# Mutating a nanobody against a putative O-methyltransferase

The target, a putative O-methyltransferase from Bacteroidota (possibly one domain of it): MELINKLVQQYAELHTSSEDPLLREVSIFTNTQHADPQMLSGHLQGKVLEMISYMLRPRRILEIGTFTGYSALCLAKGLTTDGLLHTIDIREADVQLAKSYFEKSENSHKIISHCGNAISVIETLDEEWDLVFIDADKPAYIDYFNLVFPRLRKNGIILADNVFFHGQVLDNPVSGKSAKGIDAFNKFVNDRNDIEKVMLTIRDGLYLIRKL

The starting nanobody: EVQLVESGGGVVQPGGSLRLSCAASGFTVSSYVMYWYRQAAGIERELIAYIEENGEAFYVDSVKGRFTISRDNSENTMYLQMNSLRAEDTGLYYCARENYDYDYDGSRRYYLDHWGQGTLVTVSS

Computed backbone of the complex, before any changes:
């Protein structure tokens, strides 16, 4: 499903600040060599993540779904001086690849990689979150939310990626495990009274959620 | 047929200089984003620098200030001027051409579609 006319998308990309060389390297590798290049956040969404990070100046970031490390590098840019970003992926190959890129970053000492099941890993972390990015197993989004929300600070932010799930949330009826999971998550979030929310129409949809 | 041929590698002392060339055929060099990569023994290829169609150049931190990428459109050739060379600059240097296709959201997905054979740079005392 194409959300925006291709020419409008390209125009927006031309008017968006360039990726730094490290982000360009990750993007090029992912698109050239990785089995799942479509999972990359990309230039425009990556810059949105950077700007949110800079506006929030988070001390503690949690990312669920490391992949090749692109979004972690973007999110880390706004960290405070004593800030840390924890990033989790179950795929050991992706974790090791992302770590090789993190080592090249000026924020390398602030990015902590974890390999394992996200729910198990998060339970071992004694942190209060300022910013959480959910971009892993789609049927588990509600579980991720419920696990992190009690430890999210007041006015802290949750970003949930892929909330349109290629437009499949618009199907009647919604079918497939991932699309059903995302549709359920979107409704779950929409029904809450303890948050403010906005669904951004960029890439596959980015749900911006603030804890009241 | 798209081809990229690197040249100019050699042996140089620390602090020395070399200029690498990437001669292109089958396409116009200034119409594409062009890249320099290097590969040290036992390590994966790593990005060094790239030059966009408009001539703007970008560098990784480890070479910034020491390396300069440029091109000569009349010779259809890209260059990498390497100054203040260090032992860690030793490796096989490749040039590559960017291309793109479209992602599911209509955005361009950039990748490298052609590589040269590489030219060896050895920095040793």
């Amino acid at each position: 499903m194409e959300l925006i006319n291709k020419l409008v998308q390209q125009y927006a990309e031309l008017h968006t600040s360039s990726e730094d060389p490290l982000l360009r390297e990750v993007s090029i590798f992912t698109n050239t060599q990785h089995a799942d290049p479509q999972m990359l956040s990309g230039h425009l969404q990556g810059k949105v993540l950077e700007m949110i990070s800079y506006m929030l100046r988070p001390r503690r970031i949690l990312e669920i779904g490391t992949f090749t490390g692109y979004s972690a590098l973007c999110l880390a840019k706004g960290l405070t001086t004593d800030g840390l970003l924890h990033t989790i992926d179950i795929r050991e190959a992706d974790v090791q690849l992302a770590k090789s890129y993190f080592e090249k970053s000026e924020n390398s000492h602030k990015i902590i990689s974890h390999c394992g099941n996200a729910i198990s890993v998060i339970e071992t972390l004694d942190e209060e979150w300022d910013l959480v990015f959910i971009d892993a197993d789609k049927p588990a989004y509600i579980d991720y939310f419920n696990l992190v929300f009690p430890r999210l600070r007041k006015n802290g932010i949750i970003l949930a990626d892929n909330v349109f799930f290629h437009g499949q949330v618009l199907d009647n009826p919604v079918s497939g495990k991932s699309a059903k999971g995302i549709d359920a998550f979107n409704k779950f979030v929409n029904d809450r009274n303890d948050i403010e929310k906005v669904m951004l129409t960029i890439r596959d949809g980015l749900y911006l959620i603030r804890k009241l | 047929e798209v081809q990229l041929v690197e040249s100019g590698g050699g042996v140089v002392q620390p602090g020395g200089s070399l200029r690498l060339s990437c001669a292109a055929s089958g396409f116009t060099v200034s119409s594409y984003v062009m890249y320099w990569y290097r590969q040290a023994a036992g390590i994966e290829r790593e990005l060094i620098a790239y030059i966009e169609e408009n001539g703007e150049a970008f560098y990784v931190d480890s070479v910034k200030g020491r390396f300069t990428i440029s091109r000569d459109n009349s010779e259809n050739t890209m260059y990498l001027q390497m100054n203040s060379l260090r032992a860690e600059d030793t490796g096989l240097y490749y040039c590559a051409r960017e291309n793109y296709d479209y992602d599911y959201d209509g955005s361009r997905r950039y990748y490298l579609d052609h590589w040269g054979q590489g030219t060896l740079v050895t920095v040793s005392s």

The site is largely helical. The nanobody's CDR1, CDR2 and framework meet target Pro21, Arg24, Glu25, Ile28 and Lys104, while its long CDR3 stretches from target Asn31 and Thr32 to Gln9, Gln10 and a loop carrying Arg203. Residues are numbered sequentially along each chain, not by an antibody scheme. Every structure and binding effect here is computed, not measured.

Each round mutates the baseline, meaning the best design so far.

1. What does Ala57Gly + Phe58Tyr do in CDR2? Ala57 has no lasting contact with the target, and Phe58 only grazes target Pro21. The pair is predicted to stabilize the complex and joins the baseline. Gly57 still makes no steady contact and Tyr58 still just brushes Pro21, so the contacts do not explain the gain, and neither mutation can be credited alone.

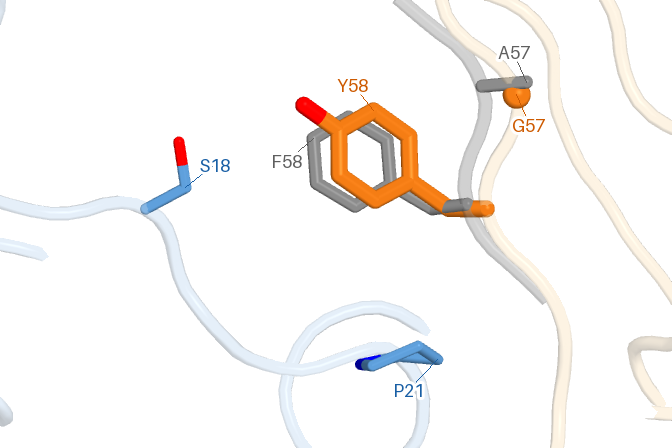
Ala57Gly + Phe58Tyr with target Ser18 and Pro21, showing old side chains in gray, new ones in orange and target residues in blue. Throughout, dashed lines are the polar contacts of just the one model drawn; the discussion ignores those that don't recur across predictions.

2. How does Ser107Thr fare in CDR3? Ser107 rests against target Gln9 and hydrogen-bonds to target Arg203. The predicted effect is negative, so serine stays. Thr107 only skims target Ser41 and Arg203. Some contacts form elsewhere, but the salt bridges from binder Glu46 and Asp103 to target Lys104 and Arg203 disappear. Threonine keeps the hydroxyl, but its extra methyl may push that group out of position.

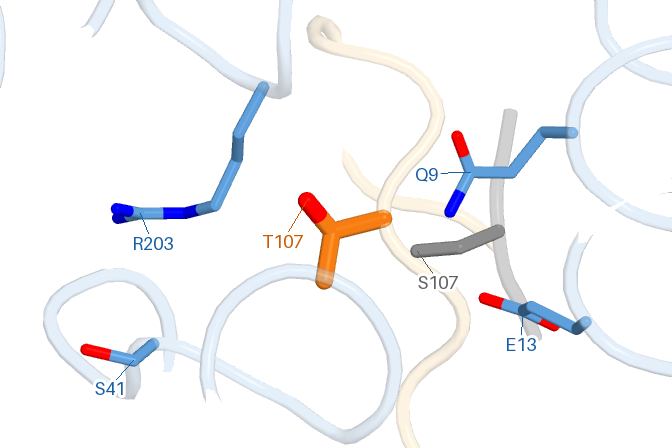
Ser107Thr with target Gln9, Glu13, Ser41 and Arg203.

3. What about Ser107Asp, which puts an acid in place of the hydroxyl bonded to target Arg203? This variant is expected to be a much weaker binder and is dropped. It has no reliable modelled pose, so its contacts are unknown. Aspartate could in principle pair with arginine, but it may fit poorly here or be repelled by nearby target Glu13.

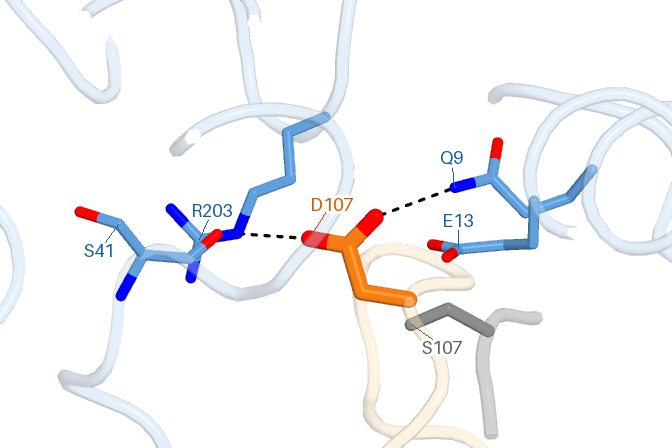
Ser107Asp with target Gln9, Glu13, Ser41 and Arg203.

4. What follows from the aromatic swaps Tyr35Phe + Tyr50Trp? In CDR1, Tyr35 hydrogen-bonds to target Arg24 and leans on Ile28; in CDR2, Tyr50 lies against target Pro21 and Arg24. The pair is predicted to destabilize the complex greatly and is not kept. No dependable binding arrangement emerges. Phenylalanine lacks the bonding hydroxyl and tryptophan adds bulk, so either or both could be responsible.

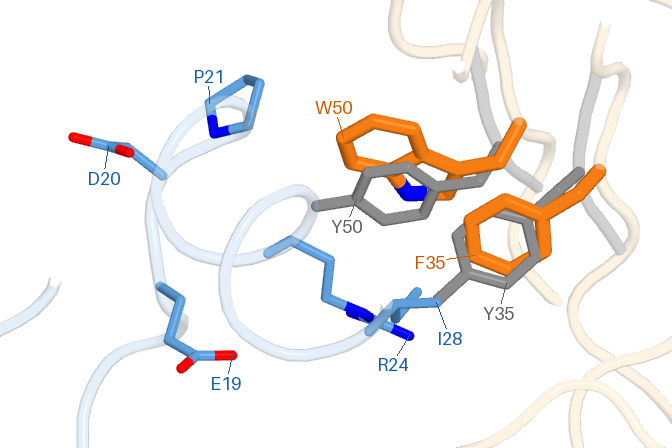
Tyr35Phe + Tyr50Trp with target Glu19, Asp20, Pro21, Arg24 and Ile28.

5. How does the interface respond to Tyr50Arg + Arg109Asn? Tyr50 covers target Pro21 and Arg24, while Arg109 in CDR3 sits against target Asn31 and Pro37. The predicted effect is strongly negative, and the baseline stands. The nanobody cannot be placed with confidence. Arg50 might repel target Arg24, and the shorter Asn109 might lose packing, but this round cannot separate the two.

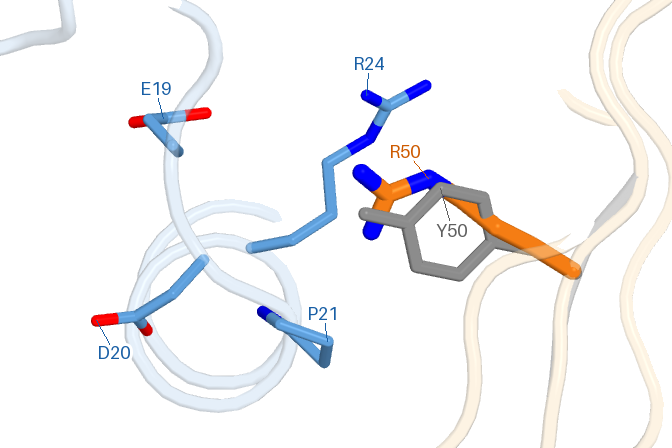
Tyr50Arg laid onto the earlier design's pose, with target Glu19, Asp20, Pro21 and Arg24.

6. What happens with Tyr102Leu? In the baseline, this CDR3 tyrosine lies against target Lys6. Predicted binding is essentially unchanged, and tyrosine is retained. Leu102 makes only glancing contact with target Lys6 and Gln10, which suggests that the ring's packing contributes little.

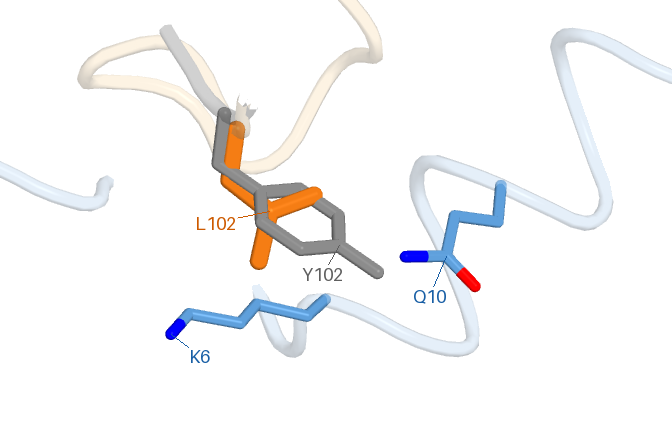
Tyr102Leu with target Lys6 and Gln10.

7. What does Tyr50Gln do on its own? It replaces the ring lying on target Pro21 and Arg24 with a neutral, flexible amide. A far weaker binder is expected, so the mutation is set aside. There is no trustworthy pose to inspect, but glutamine probably cannot supply the flat surface that suits a proline ring and an arginine side chain.

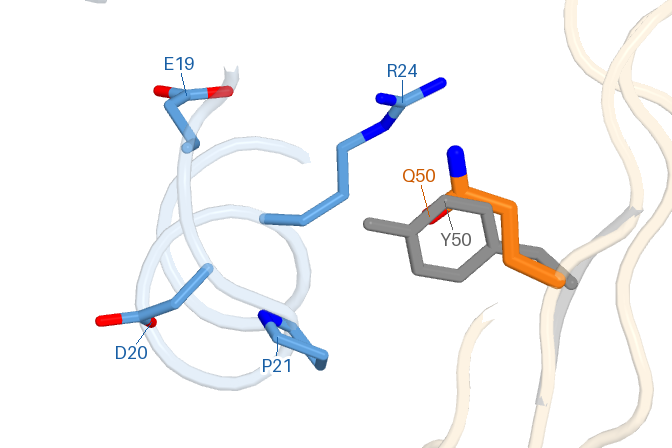
Tyr50Gln laid onto the earlier design's pose, with target Glu19, Asp20, Pro21 and Arg24.

8. How does Glu56Phe play out? The CDR2 glutamate has no steady partner on the target. The predicted effect is about neutral, and the baseline keeps Glu56. Phe56 finds no partner either, which probably explains why so large a chemical change matters so little.

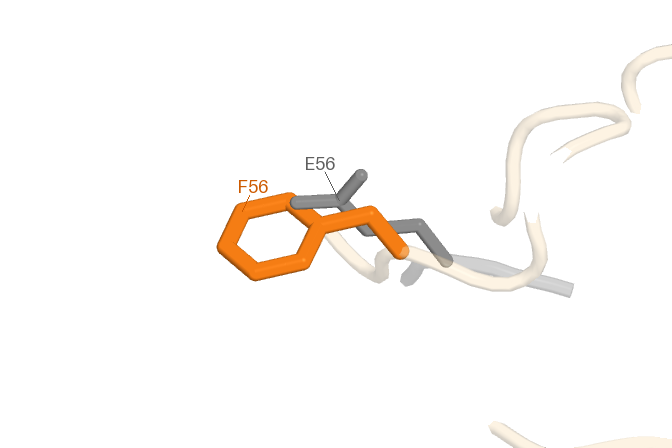
Glu56Phe, with no target residue close enough to draw.

9. What comes of Tyr50Glu, which trades the ring against target Pro21 and Arg24 for a negative charge? It is predicted to destabilize the complex severely and is discarded. Its pose is uncertain, leaving no evidence of a salt bridge to Arg24. Since neutral glutamine fares similarly, loss of the tyrosine's packing is a likelier cause than charge.

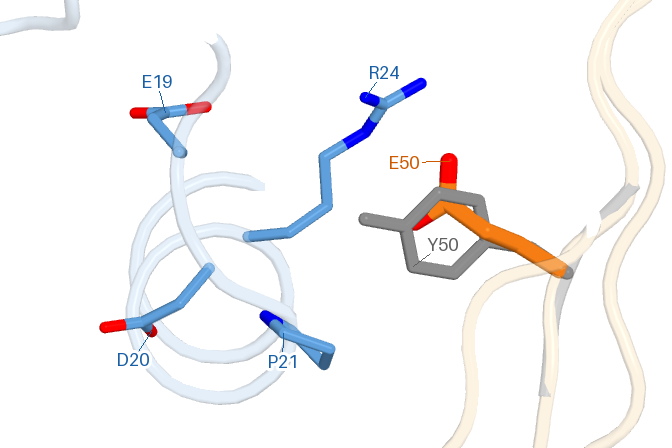
Tyr50Glu laid onto the earlier design's pose, with target Glu19, Asp20, Pro21 and Arg24.

10. Where does Arg109Tyr lead? The CDR3 arginine rests on target Asn31 and Pro37. The predicted effect is sharply negative, so arginine remains. With no credible pose, contacts cannot supply the reason, though a rigid ring may not fit where a long, flexible, charged side chain does.

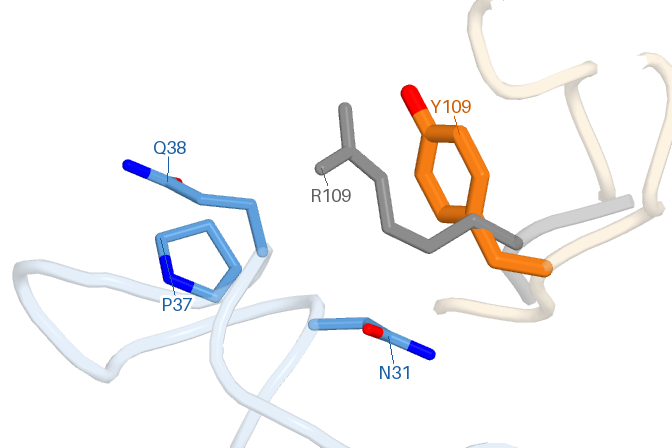
Arg109Tyr with target Asn31, Pro37 and Gln38.

11. What is the effect of Asp105Gln in CDR3? Asp105 presses against target Arg203 and forms a salt bridge with it. The variant is expected to be a weaker binder and is not carried forward. Gln105 hydrogen-bonds to the side chain and backbone of Arg203, but the charge pairing is gone. Elsewhere, hydrogen bonds form to target Gln9, Glu13 and His166, while binder Glu46 and Leu47 lose their bonds to target Lys104 and Glu25. The losses may outweigh the gains.

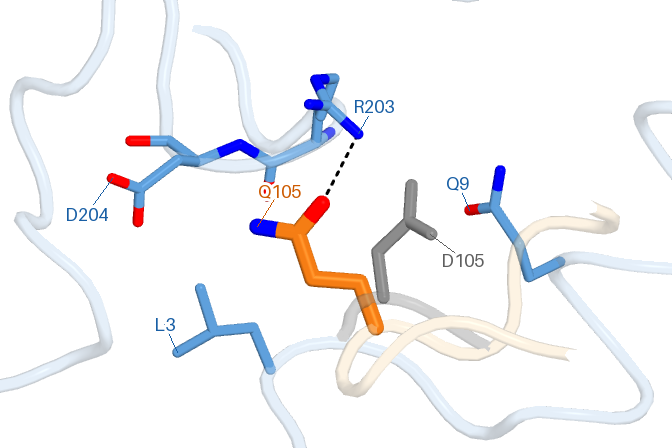
Asp105Gln with target Leu3, Gln9, Arg203 and Asp204.

12. How about Ser107Gly, which removes the side chain touching target Gln9 and Arg203? It is predicted to destabilize the complex heavily, and serine is kept. No convincing pose is found. Glycine cannot crowd anything, so small size alone seems insufficient: the hydroxyl probably matters, and glycine may also loosen the loop.

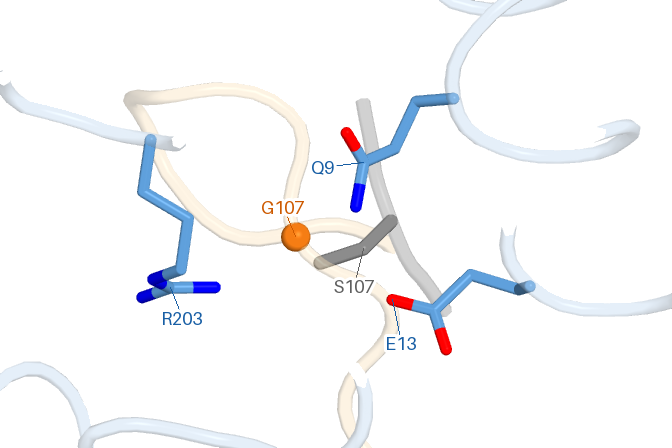
Ser107Gly with target Gln9, Glu13 and Arg203.

13. What results from Glu56Val + Ser107Glu? Glu56 has no persistent target contact, whereas Ser107 engages target Gln9 and Arg203. A much weaker binder is expected, and neither mutation is adopted. The binding geometry is unresolved. Earlier rounds make the long, acidic Glu107 the likelier cause, but neither mutation is tested alone.

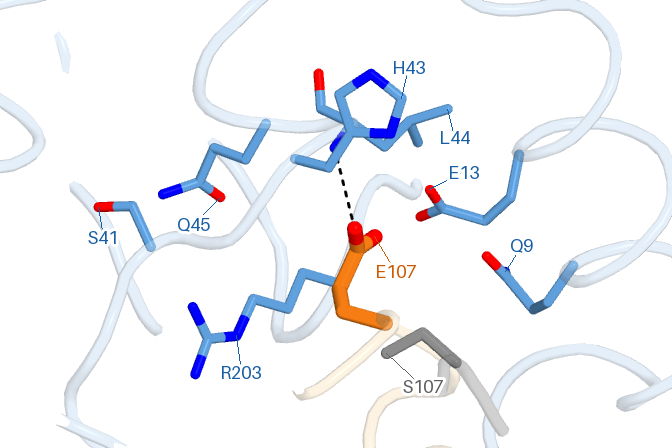
Ser107Glu with nearby target residues, including Gln9, Glu13, Ser41 and Arg203.

14. What does Tyr110Arg do in CDR3? Tyr110 hydrogen-bonds to target Asn31 through its own backbone. The predicted effect is positive, and Arg110 enters the baseline. It keeps the backbone bond and adds packing against target Arg24, although this brings like charges close. Binder Glu98 loses its salt bridge to Arg24, and binder Asp103 and Ser107 lose their bonds to target Arg203. Arginines can stack, which may help, but the contacts do not fully explain the gain.

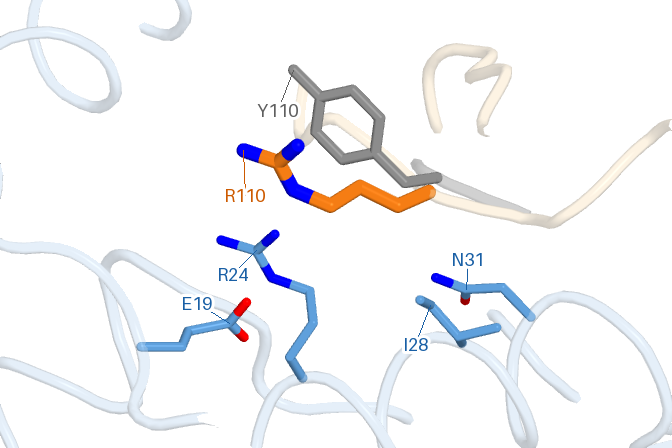
Tyr110Arg with target Glu19, Arg24, Ile28 and Asn31.

15. How does Asp105Tyr fare? In this baseline, Asp105 lies against target Arg203 without a salt bridge. The mutation is predicted to stabilize the complex and is kept. Tyr105 spreads over target Arg203 and Asp204 and hydrogen-bonds to target His166. Binder Asp103 regains its salt bridge to Arg203, and binder Tyr104 trades packing against His166 for a hydrogen bond to the backbone of target Met1. Tyrosine probably offers surface and reach that glutamine lacks, though the two are tested on different baselines.

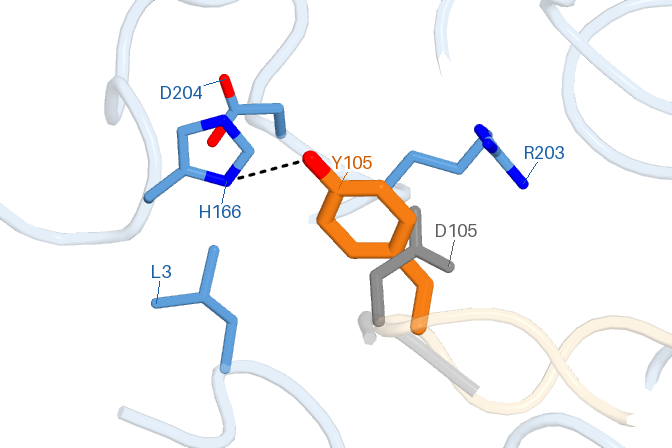
Asp105Tyr with target Leu3, His166, Arg203 and Asp204.

The best design overall carries Ala57Gly + Phe58Tyr + Asp105Tyr + Tyr110Arg. Its interface is modelled with confidence, and it is expected to be a far stronger binder than the starting nanobody.

Its sequence: EVQLVESGGGVVQPGGSLRLSCAASGFTVSSYVMYWYRQAAGIERELIAYIEENGEGYYVDSVKGRFTISRDNSENTMYLQMNSLRAEDTGLYYCARENYDYDYYGSRRRYLDHWGQGTLVTVSS

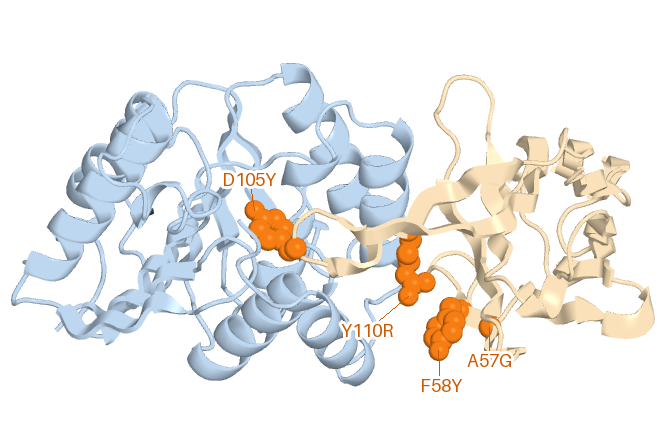
The whole final complex, with the target in pale blue, the binder in pale orange and side chains that differ from the start as orange spheres.

So what does this target want from a binder? The predictions favor tyrosine at binder position 50, against target Pro21 and Arg24, and arginine at 109, beside target Asn31. At 107 they favor serine, whose small polar side chain suits a spot where it ends up bonded to target Gln9, Glu13 and Arg203. Binder Tyr35 and Glu52 also hold target Arg24, though neither is tested alone.

The predicted gains come from arginine at binder position 110, from tyrosine at 105 once that arginine is present, and from Gly57 with Tyr58. Positions 56 and 102 look indifferent to the single swaps tried. The predictions argue against giving up the ring at 50, putting tyrosine at 109, using glutamine at 105, or enlarging or removing the side chain at 107. They also warn against adding an acid just because a target arginine is close: at both 50 and 107, the neutral residue is strongly preferred.